Substitutions in a nanobody directed against NPY3

The target was Phototropic-responsive NPH3 family protein NPY3 from Arabidopsis thaliana: DWWVEDLAELSIDLFKRVVSTIRRKGGVLPEVIGEALEVYAAKRIPGFMIQNDDNDDEEDVMEQRSLLETLVSMLPSEKQSVSCGFLIKLLKSSVSFECGEEERKELSRRIGEKLEEANVGDLLIRAPEGGETVYDIDIVETLIDEFVTQTEKRDELDCSDDINDSSKANVAKLIDGYLAEISRIETNLSTTKFITIAEKVSTFPRQSHDGVYRAIDMFLKQHPGITKSEKKSSSKLMDCRKLSPEACAHAVQNERLPLRVVVQILFFEQVR

The starting nanobody, numbered sequentially along its chain, was: EVQLLESGGGEVQPGGSLRLSCAASGFTFSSYWISWYRQAPGKQREWVSTIYEGDSTNYAESVKGRFTISRDNAKNTLYLQMSSLRAEDTAVYYCAKETWDEGEFDYWGQGTLVTVKP

The predicted pose of the binder on its target:
């Protein structure tokens, strides 16, 4: 694996030739190719490991854009070859260096294949300058849509049911955390956007809806100006029957919730 | 009753490493989001990292790539592995349980001091 770090010293043209030759000959696992790409990116792309603004001149931006597009073209197709975290860093860089739409679409598709491996922090992708939000929420919607589309195809083929349900459960937890974080940060997050994202994963299996409740409550707490209708709509995202006793105890005292929701929780606690 | 107890602080040279622990009791550890915060003398308390349900994570930009948050649900213990420590990392480090109450973090530990020598 020392050769992986040595390859990172090469110019992009040499790196591409060496990796292409290795792939053509076979005998090297796709995961090793993915490691080589990741090590190369970490060393050669400024700010790859950290989100920061780059004030390089226009020629440097073009060189970095070309380098990044080359690395994306070299990604092995095998799902296990690269990590979701690496793909998301490539996506963040592709936005910063204004890479082509085709490269960004391919990265989004690949991320969607393994979205359950992402961290909440990975999804907090800075919005382009001039946008209304601090973070790019639309790109995350796209990633979720890719995941949903791909899981629906697997469901139609009637295979890997247990694995598919596990992935859905993990994505649900991930999105609950994500929604809570953007609710805390984005003062202008609309109720429609919150609900749209939450509904994409609303049918996924969850052992409890405590995470959904936490996300809803954060949204209500940080957006006190929303209407009673909006409160009602967002509160419908959770199934009160699936709240733990601990979450129920908190919710029944929660003045941010619509009274109807509180009554439903009390009713279900009674029949439990 | 919720209790959080930090440990593992100490003095270290620049570039050194430390592993902080936070022993937790009184709540269902795996069901809550738990965070590390730090406070340098004369400064406001600063968020460092959070671990969510399902063990997804998030980090402050100043510590990304150097710190790793993790937890062992069987031991009800939160960890912060710190590496490549710098003088500006000198602070009292706190673990905090996130809750649904009006405050963002209702329960805090007493803290553990980390000193990175100049």
């Amino acid at each position: 694996d020392w050769w992986v770090e040595d390859l990172a010293e090469l110019s992009i043209d040499l790196f591409k030739r060496v990796v292409s030759t290795i792939r053509r000959k076979g005998g090297v696992l796709p995961e090793v190719i993915g490691e080589a790409l990741e090590v190369y990116a970490a060393k050669r792309i400024p700010g790859f490991m950290i989100q920061n603004d780059d004030n390089d001149d226009e020629e440097d931006v073009m060189e970095q854009r070309s380098l990044l597009e080359t690395l994306v073209s070299m990604l092995p197709s095998e799902k296990q070859s690269v990590s979701c975290g690496f793909l998301i860093k490539l996506l963040k860089s592709s936005v910063s260096f204004e890479c082509g739409e085709e490269e960004r679409k391919e990265l989004s598709r690949r991320i969607g294949e393994k979205l359950e491996e992402a961290n909440v922090g990975d999804l907090l992708i800075r919005a382009p300058e001039g946008g209304e939000t601090v973070y790019d929420i639309d790109i995350v919607e796209t990633l979720i849509d890719e995941f949903v589309t791909q899981t629906e195809k697997r469901d139609e083929l009637d295979c890997s049911d247990d694995i598919n349900d596990s992935s859905k459960a993990n994505v649900a937890k991930l999105i609950d955390g994500y929604l809570a974080e953007i609710s805390r940060i984005e003062t202008n997050l609309s109720t429609t956007k919150f609900i749209t994202i939450a509904e994409k994963v609303s049918t996924f299996p969850r052992q409890s809806h405590d995470g959904v409740y936490r996300a809803i409550d954060m949204f209500l707490k940080q957006h006190p100006g929303i209407t009673k209708s909006e409160k009602k709509s967002s509160s419908k995202l959770m199934d009160c029957r699936k709240l733990s006793p601990e979450a129920c105890a908190h919710a029944v005292q929660n003045e941010r919730l619509p009274l109807r929701v509180v009554v439903q929780i009390l009713f279900f606690e009674q029949v439990r | 009753e919720v209790q959080l107890l930090e440990s593992g602080g100490g003095e270290v040279q620049p570039g050194g490493s430390l592993r902080l622990s936070c022993a937790a009791s009184g709540f269902t550890f795996s069901s809550y989001w738990i965070s590390w915060y730090r406070q340098a003398p004369g400064k406001q308390r600063e968020w460092v990292s959070t671990i969510y349900e399902g063990d997804s994570t998030n980090y402050a930009e100043s510590v990304k790539g150097r710190f790793t948050i993790s937890r062992d649900n069987a031991k009800n213990t939160l960890y912060l592995q710190m590496s490549s420590l710098r003088a500006e990392d000198t602070a009292v480090y706190y673990c905090a349980k996130e809750t649904w109450d009006e405050g963002e973090f209702d329960y805090w530990g007493q803290g553990t001091l980390v000193t990175v020598k100049p």

All structures and effects on binding were computed, not measured, and may be mistaken.

Relative to the starting design, S31→N was predicted to bind about equally well. In the binder's CDR1, serine and asparagine alike only grazed target R214, so the amide added little. The starting sequence remained the working design.

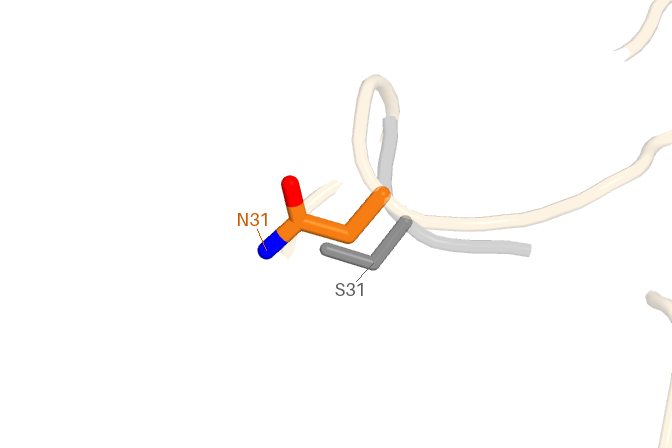
Binder S31→N, with the old side chain gray and the new one orange; target residues, blue elsewhere, are too distant to be drawn. Only one of the repeated predictions is pictured each time, with dashes for its possible hydrogen bonds; some don't hold up in repeat predictions, and the text doesn't count them.

With N58→R/E102→A, the predicted hold on the target tightened. In CDR2, N58 had rested against target G121, whereas arginine also reached L124 and formed a salt bridge with E181. In CDR3, alanine kept the backbone hydrogen bond to target K221 and settled against both that lysine and M218, a plausible setting for a small nonpolar group. Either substitution could have been responsible, and both were kept.

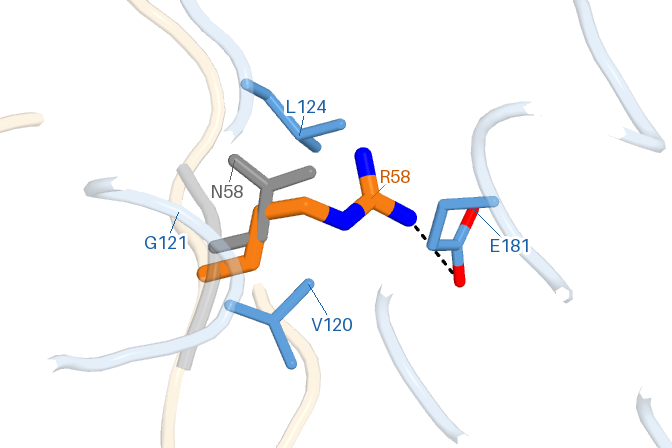
Binder N58→R with target V120, G121, L124 and E181.

The comparison of Y32→E/E98→Q/D101→N with the working design gave far worse predicted binding, in a different pose. Binder Y32 had hydrogen-bonded to target E246, but glutamate found no stable partner, perhaps through charge repulsion. D101 had engaged target K221 and paired with R256, whereas neutral N101 only brushed target K173. Position 98 stayed marginal, and the mutant was discarded.

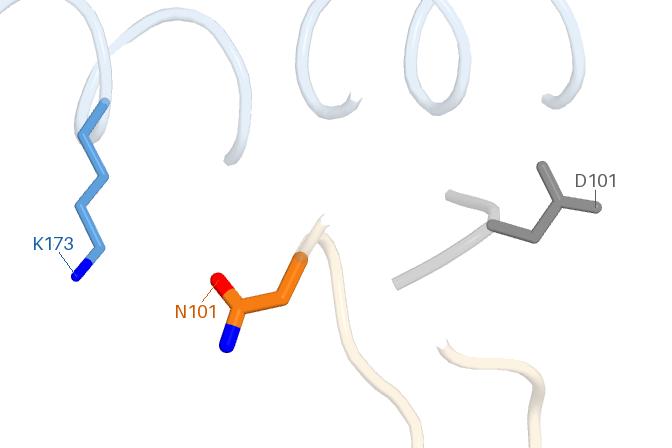
Binder D101→N with target K173, the earlier binder superimposed on the mutant.

Relative to the working design, Y32→E/W33→D/E53→D/T99→K was expected to bind far worse. No reliable complex emerged, so only the former contacts could be examined: Y32 with target E246, E53 with K173, T99 faintly with R214, and W33 with D176, G177, A180 and R214. Replacing a broad aromatic ring with a small acid beside target D176 was one plausible cause. Nothing was retained.

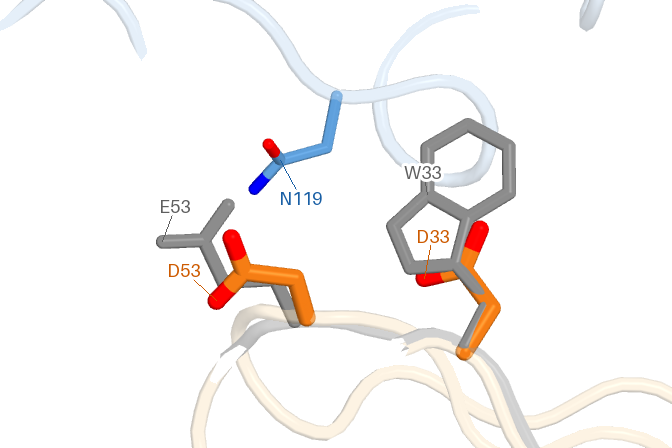
Binder W33→D/E53→D with target N119, the earlier binder superimposed on the mutant.

With K97→R/G103→S/F105→M/Y107→V, the modelled grip strengthened. Of these CDR3 positions, only 103 approached the target, its light contact shifting from R184 and M218 to M218 and K221. Elsewhere, binder E53 gained a salt bridge to target R214, while D101 lost one to R256. The contacts offered no clear explanation, although the loop may have been supported differently. All four substitutions entered the working design.

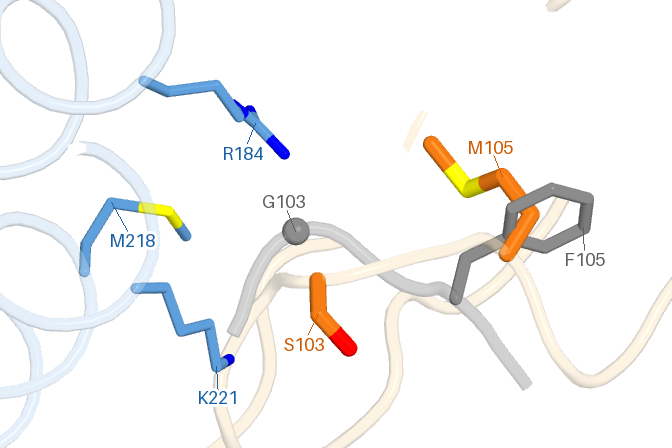
Binder G103→S/F105→M with target R184, M218 and K221.

Set against that design, S56→T/S103→G came out worse in predicted binding. Threonine in CDR2 preserved the hydrogen bond to the backbone of target V120 and added contact with V120 and L174, while glycine skimmed target R184 and M218. Binder S31 lost its backbone hydrogen bond to target R214. Extra contact thus did not ensure improvement, and the pair was dropped.

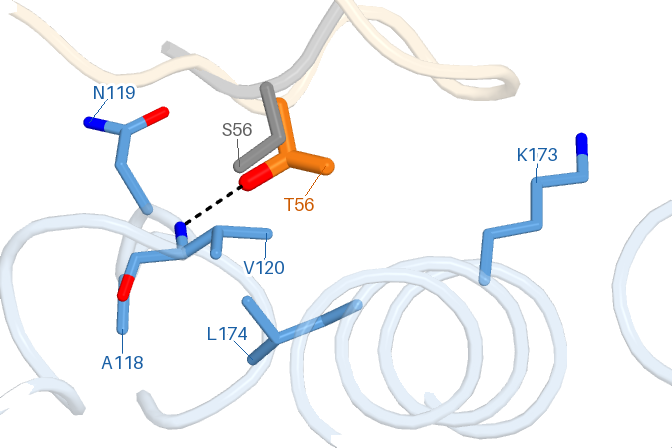
Binder S56→T with target A118, N119, V120, K173 and L174.

Relative to the working design, T99→E/S103→G was predicted to bind much the same and was not adopted. Position 99 in CDR3 gained a hydrogen bond to target R214, but through its backbone, which did not require an acid. G103 again lay lightly against target R184 and M218. Its tolerance here suggested that threonine had caused the preceding loss, unless E99 was compensating.

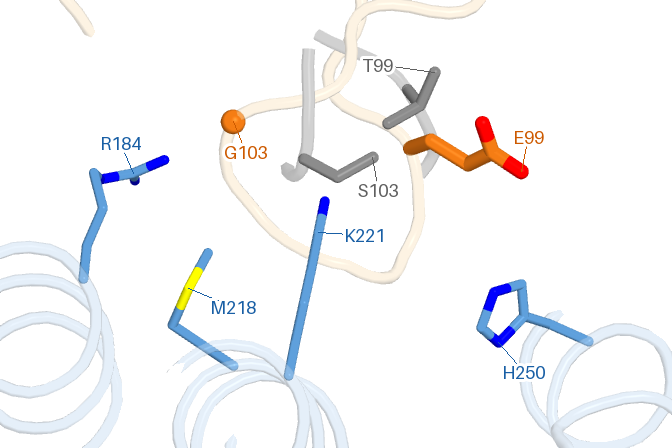
Binder T99→E/S103→G with target R184, M218, K221 and H250.

With S31→K/D101→E/S103→G, the computed hold loosened slightly. The longer E101 added a salt bridge to target R256 while keeping that to K221, though it remained near the acidic D217. K31 lacked serine's backbone bond to target R214, binder E53 lost its salt bridge to the same arginine, and G103 stayed peripheral. These losses may have outweighed the gain, and the mutant was set aside.

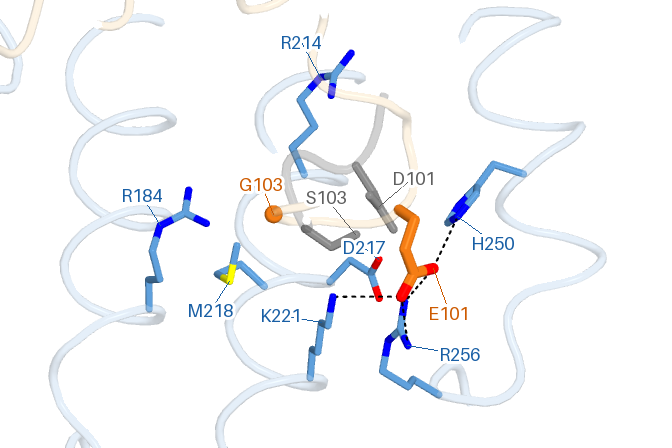
Binder D101→E/S103→G with target residues including D217, M218, K221, H250 and R256.

For S31→K/S103→E/E104→G against the working design, the prediction was far weaker binding. E103 turned a faint contact into salt bridges with target K221 and R256, K31 kept the backbone bond to R214, and position 104 had no lasting contact before or after. In CDR2, however, T57 lost hydrogen bonds to target N119. The new charge pairs may have come at the expense of the fit elsewhere, and none of the substitutions was kept.

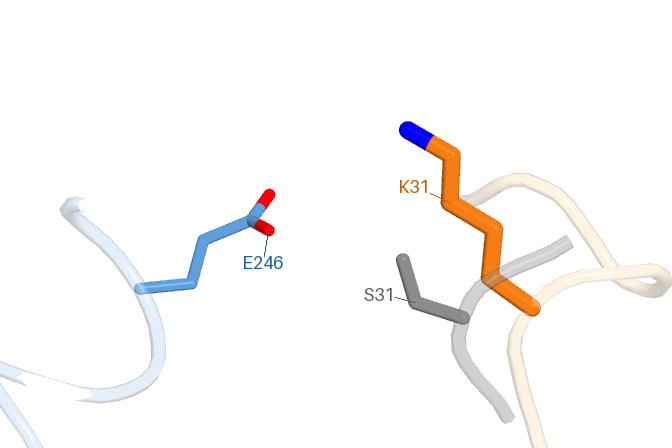
Binder S31→K with target E246.

Relative to the working design, I34→M/S35→H/R58→N/S103→G was predicted to bind better. Restoring N58 surrendered contacts with target L124, Y135 and E181, leaving only G121, while G103 merely grazed M218. Positions 34 and 35 in CDR1 made no steady contact in either form, but may have adjusted the seating of neighboring W33. Both W33 and Y52 gained contact with target G177, although that had also occurred in mutants that did not improve. The cause remained unresolved, and all four substitutions were carried forward.

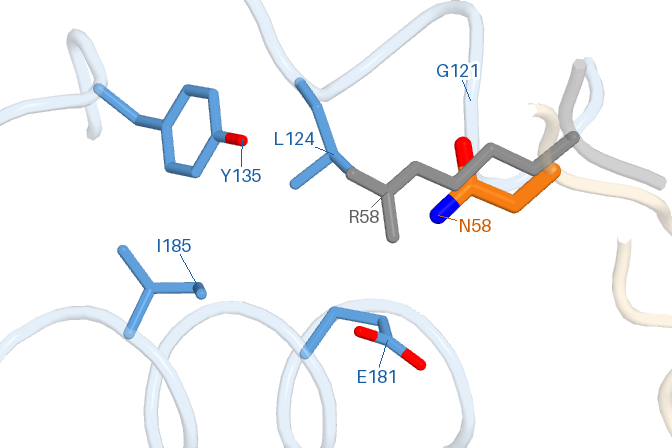
Binder R58→N with target G121, L124, Y135, E181 and I185.

With S56→T/G103→F, the predicted hold weakened. Threonine again pressed against target V120 and L174, now also bonding to N119, and phenylalanine lay against target R184 where glycine had scarcely met the surface. Binder D101 lost its salt bridge to target K221. Added bulk at either site may have displaced neighboring contacts, and the working design stood.

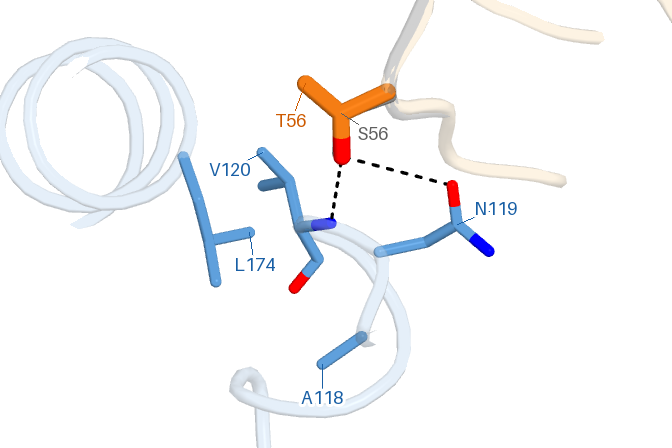
Binder S56→T with target A118, N119, V120 and L174.

Compared with the working design, S31→N/M34→I/N58→R was computed to bind slightly worse and was not retained. Position 31 still only brushed target R214, and position 34 stayed out of contact. R58 regained its salt bridge with target E181 but lay near the positive R184. That repulsion, or an indirect effect of losing M34, could have offset the benefit.

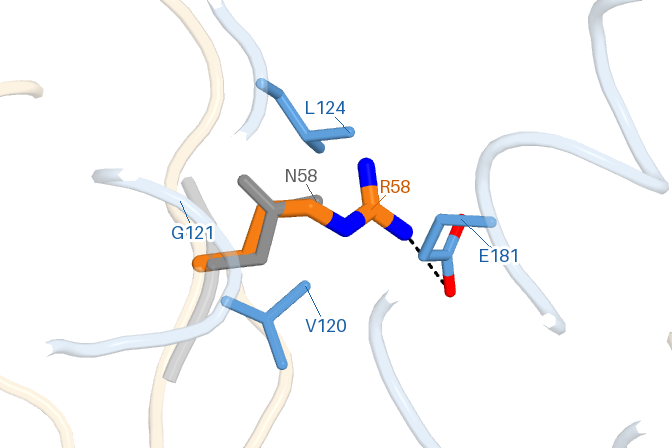
Binder N58→R with target V120, G121, L124 and E181.

Relative to the working design, Y52→V/N58→T was expected to bind far worse. In CDR2, Y52 had spanned target V120, G177 and E181 and hydrogen-bonded to E181. Valine, shorter and without a hydroxyl, maintained none of this. Since T58 kept target G121 and added V120, loss of the tyrosine was the likelier cause. Both substitutions were rejected.

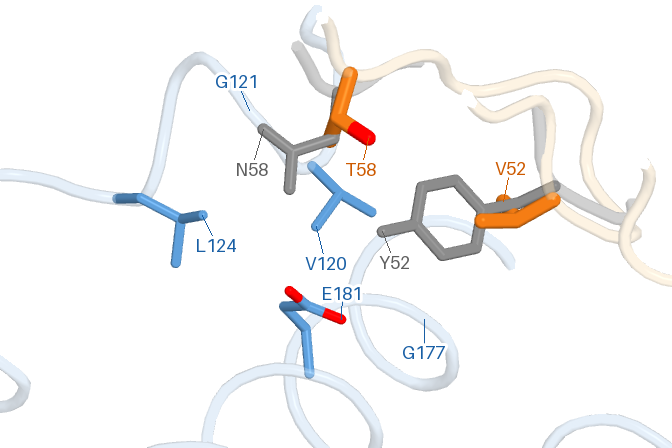
Binder Y52→V/N58→T with target V120, G121, L124, G177 and E181.

With S31→R, the modelled hold was essentially unchanged. Arginine grazed target S208 as well as R214 but found no firm partner, consistent with a position at the rim, and serine was kept.

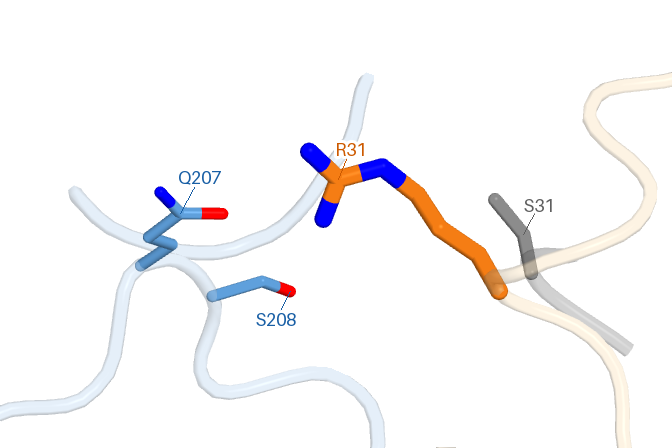
Binder S31→R with target Q207 and S208.

The best design overall carried I34→M/S35→H/K97→R/E102→A/F105→M/Y107→V and was predicted to bind far better than the start, with a confidently modelled interface. Its sequence was: EVQLLESGGGEVQPGGSLRLSCAASGFTFSSYWMHWYRQAPGKQREWVSTIYEGDSTNYAESVKGRFTISRDNAKNTLYLQMSSLRAEDTAVYYCARETWDAGEMDVWGQGTLVTVKP

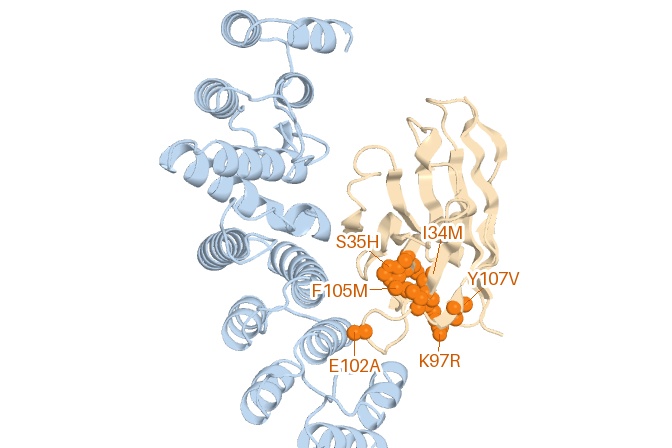
The final complex, with the target pale blue, the binder pale orange and side chains differing from the start as orange spheres.

Taken together, the predictions favored an interface built on large aromatic side chains: binder W33 against target G177, A180 and R214, Y52 against V120, G177 and E181, and the unvaried W100 against a surface including Y213, R214 and H250. In CDR2, small polar S56 and T57 hydrogen-bonded to the target stretch from N119 to G121, and position 58 did not need a charge. In CDR3, acidic D101 paired with target K221 and R256, E104 also paired with K221, and small A102 fitted against D217 and M218. Position 31 tolerated asparagine or arginine, while substitutions outside the contact surface accompanied gains only as groups.

The predictions disfavored mutants that removed the aromatic ring at binder position 33 or 52, placed an acid at 32, neutralized 101, enlarged S56 to threonine or put a large residue at 103, although none of these changes was tested alone. Preserving the aromatic contacts and CDR2 hydrogen bonds appeared to matter more for predicted binding than adding salt bridges.